# Editing a minibinder against the KRAB domain of zinc finger protein 717

The target is the KRAB domain of human zinc finger protein 717.

Target sequence: VSFEEVAVHFTWEEWQDLDDAQRTLYRDVMLETYSSLVSLGHYITKPEMIFKLEQGAEPWIVEETPNLRLSA

Starting binder: MSEKEREKIAEEKFKILKEILKMIEKLLVERIEEGLDNYVKEAEEIVKDLKEKYADIKGFDRIIKLFEKLKNLLKRHVEKFKEELKANQ

Computed backbone of the complex, before any changes:
């Protein structure tokens, strides 16, 4: 079982439709899902999404776009 | 019942479901069979109730799906654990 088999992701548009309570709930269950995988012996590398959630970052899907970096 | 009141009720059910799933995981890790079937049954009933009554609230369909995926993962481990116990009898 991989993390992606049990994960659910939001796009930015979907994420903006959630209120704070829903966002908190999503974060909590995603972290619990990762914790359960590890505790039950599924050896997985910690996904980047889990790092984001632990830091309080917004977890909507960021498409890889090499041109988002802006020079001052 | 207002949409806000429905949301609050569903959020309380999500919190209860989260605690039940954490207990199932704990019992699996500790290799304790007592209570596992009852906790799985309770989790299934809550997921069913959420799907029947609250999946129409925007965003909740995806949150319910996430809880259901976690419940299914844990249930598969409960079934494996019970099979191991039978094999050792």
């Amino acid at each position: 079982v991989s993390f992606e088999e049990v994960a659910v992701h939001f796009t930015w548009e979907e994420w903006q439709d959630l209120d704070d309570a829903q966002r908190t709930l999503y974060r909590d269950v995603m972290l619990e899902t990762y914790s359960s995988l590890v505790s039950l012996g599924h050896y997985i590398t910690k996904p980047e999404m889990i790092f984001k959630l632990e830091q309080g970052a917004e977890p909507w899907i960021v498409e890889e776009t090499p041109n988002l970096r802006l020079s001052a | 019942m207002s949409e806000k009141e429905r949301e609050k009720i569903a959020e309380e059910k999500f919190k209860i479901l989260k605690e039940i799933l954490k207990m199932i995981e704990k019992l699996l890790v500790e290799r304790i069979e007592e209570g596992l079937d009852n906790y799985v049954k309770e989790a299934e009933e809550i997921v069913k109730d959420l799907k029947e009554k609250y999946a129409d609230i925007k965003g909740f369909d995806r949150i319910i799906k996430l809880f259901e995926k976690l419940k299914n993962l844990l249930k598969r481990h409960v079934e494996k654990f019970k099979e191991e116990l039978k094999a050792n009898q």

Every structure and change in binding described here is a prediction, not a measurement.

## Round 1: L73S

The binder's Leu73, in helix 3, rests against target Val1 and Leu37. Replacing it with serine is computed to be strongly unfavorable, and leucine stays. The variant cannot be placed reliably on the target, probably because a small polar side chain cannot cover these hydrophobic residues.

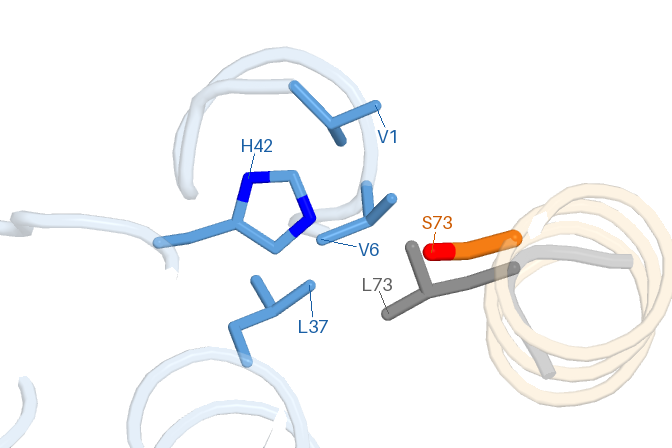
L73S near target Val1, Val6, Leu37 and His42, with the old side chain gray, the new one orange and target residues blue. Each close-up shows one of several predicted models, with close polar atoms joined by dashes; the text counts only contacts that most of the models share.

## Round 2: K69M

Binder Lys69, in helix 3, touches target Val6 and hydrogen-bonds to the Ala7 backbone. With methionine, computed binding holds steady, and the edit is dropped. Met69 keeps the Val6 contact but loses the hydrogen bond, suggesting that this bond adds little.

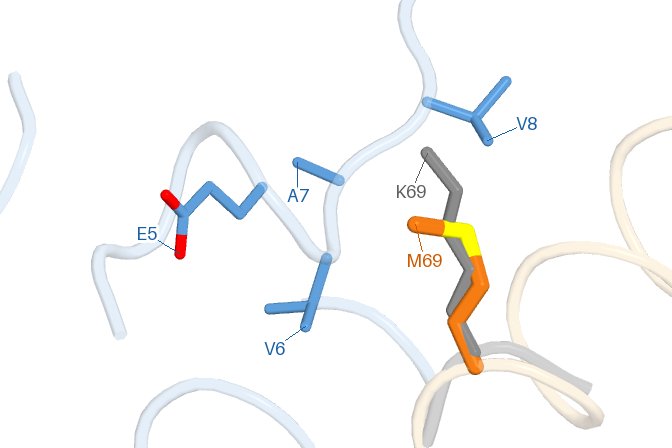
K69M beside target Glu5, Val6, Ala7 and Val8.

## Round 3: L70Y

The neighboring Leu70 lies against target Glu32 and Thr33. Tyrosine is computed to be neutral and is not kept. It retains both contacts and hydrogen-bonds to target Ser36, a gain that may only repay the cost of taking polar groups out of water.

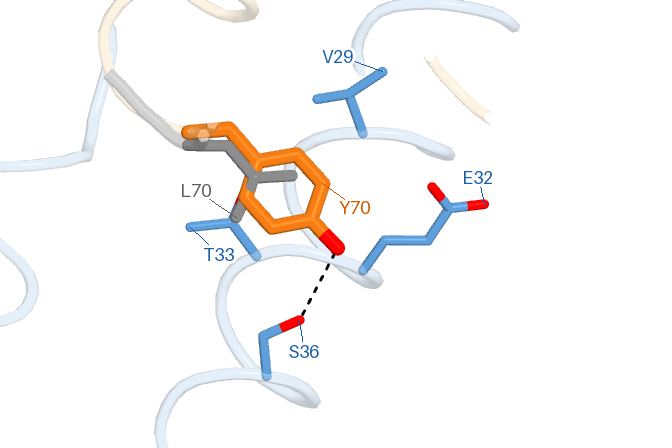
L70Y with target Val29, Glu32, Thr33 and Ser36.

## Round 4: K18Y

In binder helix 1, Lys18 forms a salt bridge with target Asp28. Tyrosine leaves computed binding essentially unchanged, so the starting design stands. The ring lies along target Asp28, Val29 and Glu32, with a hydrogen bond to the Asp28 backbone. These gains may be offset by the lost salt bridge and by polar contacts lost at binder Lys58.

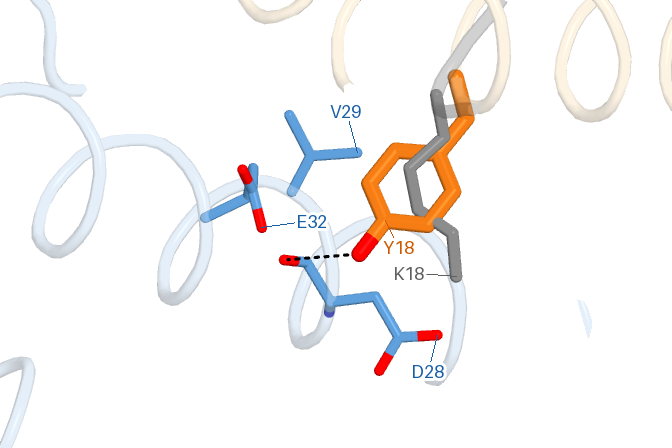
K18Y with target Asp28, Val29 and Glu32.

## Round 5: E25R

Binder Glu25, in helix 1, hydrogen-bonds to target Ser36 and Ser39 but sits near the like-charged Glu32. Computed binding goes up with arginine, making this the best design so far.

Arg25 gives up those hydrogen bonds, forms a salt bridge with target Glu32 and leans on Ser35 and Ser36. Turning repulsion into attraction plausibly helps in this setting, though the fit of the longer side chain may matter as much as its charge.

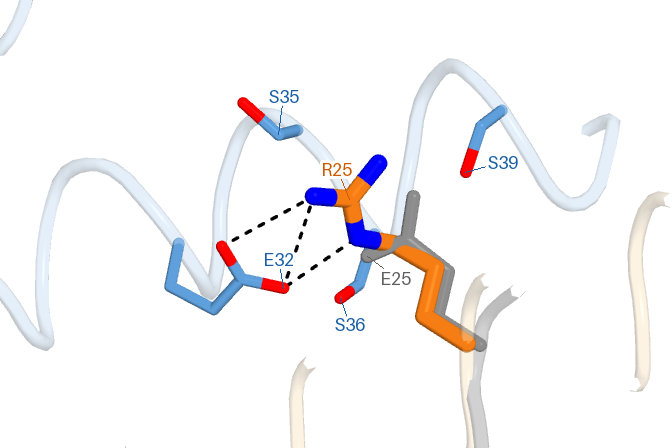
E25R with target Glu32, Ser35, Ser36 and Ser39.

## Round 6: F60M/K65L/H77E

Along binder helix 3, Phe60 contacts target Gln22, Lys65 grazes Val8, and His77 meets Leu40 and hydrogen-bonds to His42. The combination is computed to be neutral and is set aside. Leu65 sits more closely against Val8, Met60 only brushes Gln22, and Glu77 keeps the Leu40 contact and the bond to His42. Small gains and losses may cancel.

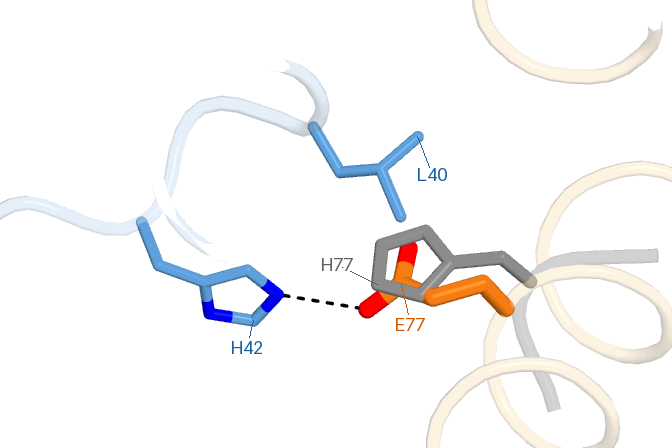
H77E with target Leu40 and His42.

## Round 7: H77E

Now His77, the binder's partner for target Leu40 and His42, changes alone. Computed binding stays level, and histidine remains. Glutamate has less close contact with His42 but still hydrogen-bonds to it and touches Leu40, so either side chain seems able to serve.

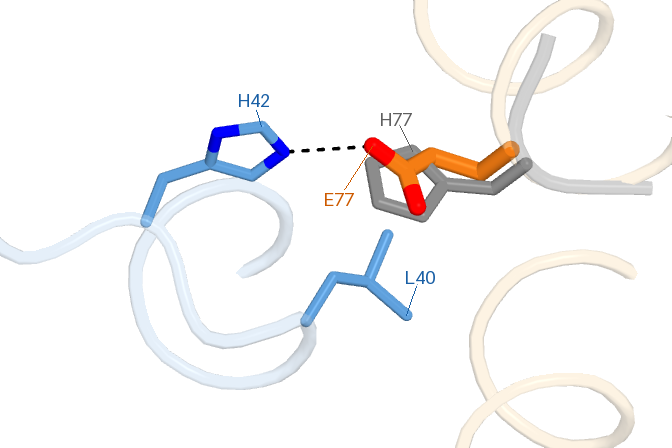
The single edit H77E beside target Leu40 and His42.

## Round 8: R25K/R62K/I63D

Binder Arg25 pairs with target Glu32. In helix 3, Arg62 touches target Val8 and Phe10, hydrogen-bonds to the His9 backbone and pairs with Glu14, while Ile63 nestles against target Gln22 and Leu25.

Computed binding goes down sharply, and the edits are discarded. No dependable model of the complex emerges. Both lysines preserve charge, whereas aspartate puts a charge at a nonpolar contact, making I63D the chemical suspect. This round alone cannot separate the three.

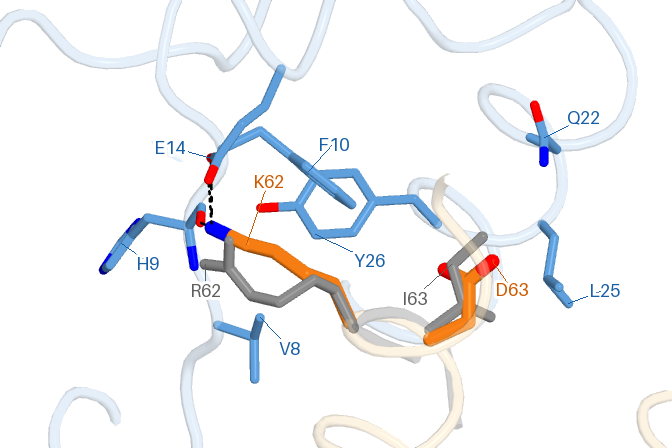
R62K and I63D with target Val8, His9, Phe10, Glu14, Gln22, Leu25 and Tyr26.

## Round 9: I63D

Here only binder Ile63, against target Gln22 and Leu25, is replaced. The edit is computed to be highly unfavorable, so isoleucine stays. The binder's placement is again uncertain, and I63D is enough by itself to cause a large predicted loss. The likely cost is burying a carboxylate while removing hydrophobic contact.

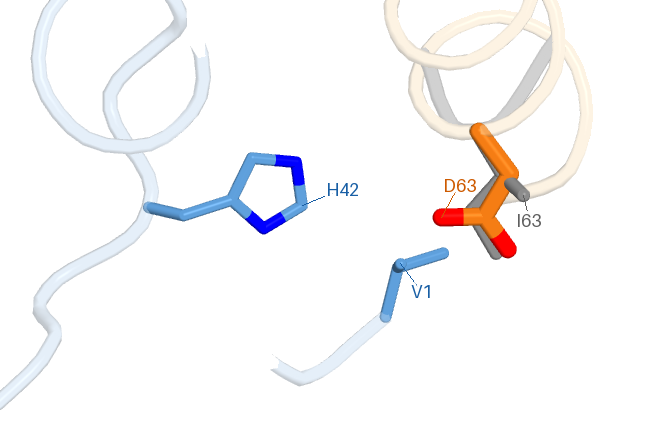
I63D, with the previous binder superimposed on the variant's placement and target Val1 and His42 drawn.

## Round 10: L70H

Binder Leu70, next to target Glu32 and Thr33, becomes histidine. Computed binding scarcely moves, and leucine is retained. His70 keeps both contacts and hydrogen-bonds to target Thr33 and Ser36, while binder Lys58 loses polar contacts. As with tyrosine, extra hydrogen bonds here bring no net predicted benefit.

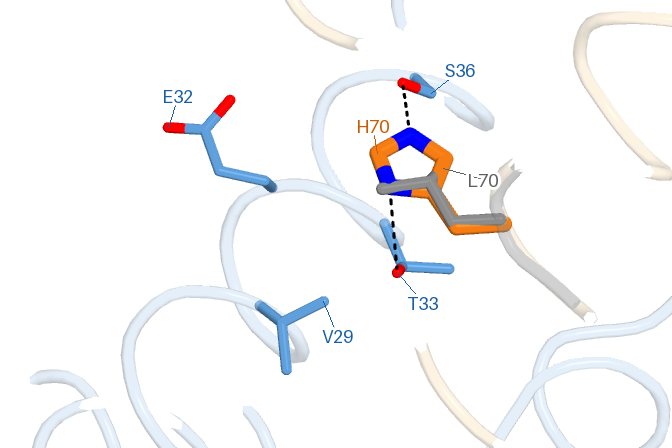
L70H with target Val29, Glu32, Thr33 and Ser36.

## Round 11: F60M/R62K/H77E

Binder Phe60 touches target Gln22, Arg62 spans target Val8, His9, Phe10 and Glu14, and His77 meets target Leu40 and His42. Together the edits are computed to be favorable, and all three enter the best design so far.

Met60 and Glu77 keep the same partners. Lys62 preserves arginine's interactions and also lies against Glu14. Since F60M and H77E appeared in neutral variants, a better fit of Lys62 is a reasonable inference, but R62K is not tested alone.

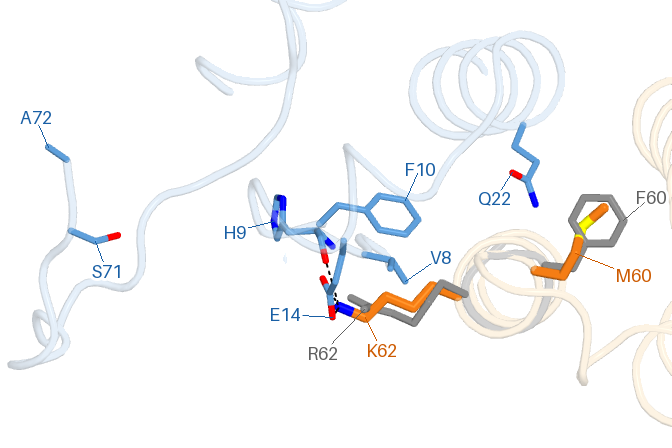
R62K and F60M with target residues including Val8, His9, Phe10, Glu14 and Gln22.

## Round 12: E7K/R25E/L66A

Binder Glu7, in helix 1, sits near the like-charged target Asp19, and Arg25 pairs with target Glu32. In helix 3, Leu66 contacts target Ala7, Val8, Tyr26, Val29 and Met30. Computed binding goes up, and all three edits are carried forward.

Lys7 forms a salt bridge with Asp19. Glu25 again faces the charge of Glu32 but recovers its hydrogen bonds to target Ser36 and Ser39. Ala66 reaches only Val8 and Val29, and binder Leu70 now touches target Val29 too. The new charge pair may help, and alanine may let the helix settle more comfortably, but neither effect is isolated.

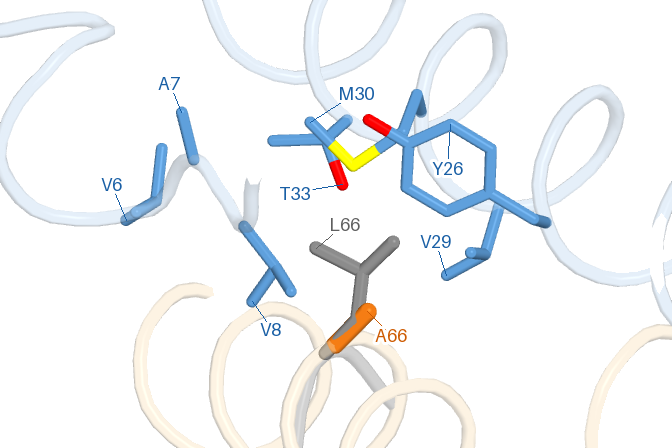
L66A with target Val6, Ala7, Val8, Tyr26, Val29, Met30 and Thr33.

## Round 13: E25K/K69N/K71L

Binder Glu25 bonds to target Ser36 and Ser39, and Lys69 to the backbone of target Glu5 and Ala7. Binder Lys71 has no lasting contact with the target. The set is computed to be neutral and is not adopted.

Lys25 pairs with target Glu32 and hydrogen-bonds to Ser35, Asn69 bonds to the target's Val6 backbone, and Leu71 stays unengaged. One set of polar contacts apparently replaces another of similar worth.

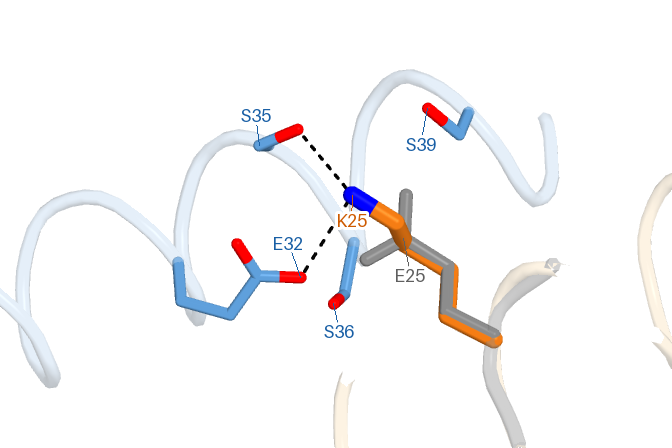
E25K with target Glu32, Ser35, Ser36 and Ser39.

## Round 14: E25K/M60F/K69N

The edits at Glu25 and Lys69 recur, while binder Met60, against target Gln22, returns to phenylalanine. Computed binding is about the same, and the best design so far stands. Lys25 and Asn69 repeat their contacts, Phe60 touches Gln22, and binder Ile63 gains contact with target Phe10. Position 60 appears to accept either large nonpolar residue.

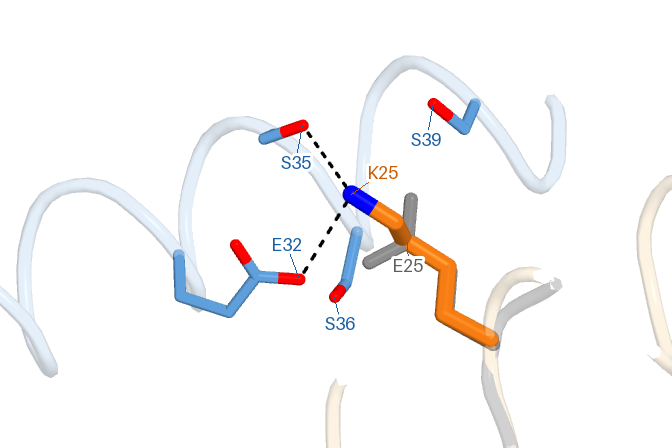
E25K in this combination, beside target Glu32, Ser35, Ser36 and Ser39.

## Round 15: E25V/I63V/A66I

Binder Glu25 bonds to target Ser36 and Ser39, Ile63 touches target Gln22, and Ala66 fits against target Val8 and Val29. Computed binding goes down steeply, and the edits are rejected. The modelled complex is too uncertain for contacts to explain why. Lost hydrogen bonds at 25, reduced bulk at 63 and crowding by a branched side chain at 66 are all possible causes.

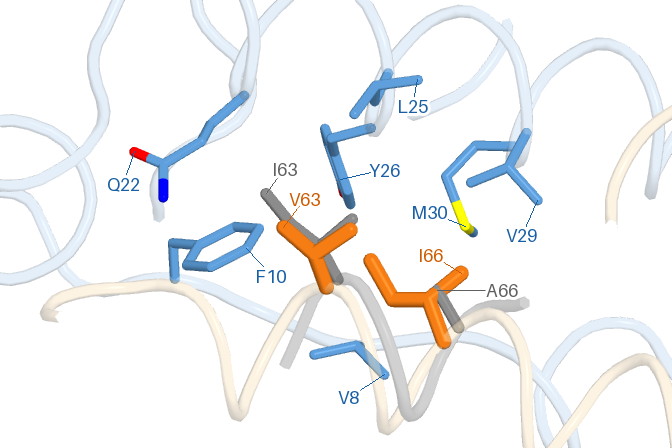
A66I and I63V with target Val8, Phe10, Gln22, Leu25, Tyr26, Val29 and Met30.

## What the predictions favor

The best design overall comes from round 12. It carries E7K/F60M/R62K/L66A/H77E, has a confidently modelled interface, and is computed to be far more favorable than the start.

Final sequence: MSEKERKKIAEEKFKILKEILKMIEKLLVERIEEGLDNYVKEAEEIVKDLKEKYADIKGMDKIIKAFEKLKNLLKREVEKFKEELKANQ

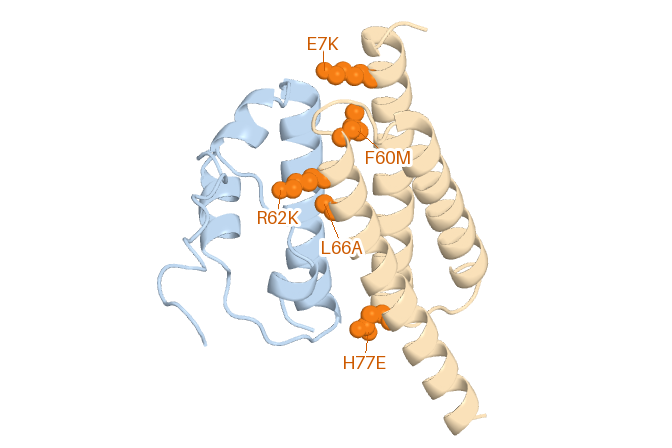
The final complex, with the target pale blue, the binder pale orange and side chains that differ from the start as orange spheres.

The predictions favor a binder whose helix 3 presents a largely hydrophobic face. The clearest requirements are Ile63 against target Gln22 and Leu73 against target Val1 and Leu37. Between them, binder Ala66, Phe67 and Leu70 gather around target Val29, and a small residue suffices at 66.

Around this face, the best model matches target acids with positive side chains: binder Lys7 with Asp19, Lys18 with Asp28, Lys58 with Asp17 and Lys62 with Glu14. Binder position 25 suits a long polar residue. Arginine beats glutamate in the only single-edit comparison, yet glutamate and lysine both serve in combinations.

Other binder positions are more forgiving, accepting methionine or phenylalanine at 60, lysine, methionine or asparagine at 69, leucine, tyrosine or histidine at 70, and histidine or glutamate at 77. The predictions argue against aspartate at 63, serine at 73 and the combination E25V/I63V/A66I, and against assuming that an added hydrogen bond will raise computed binding.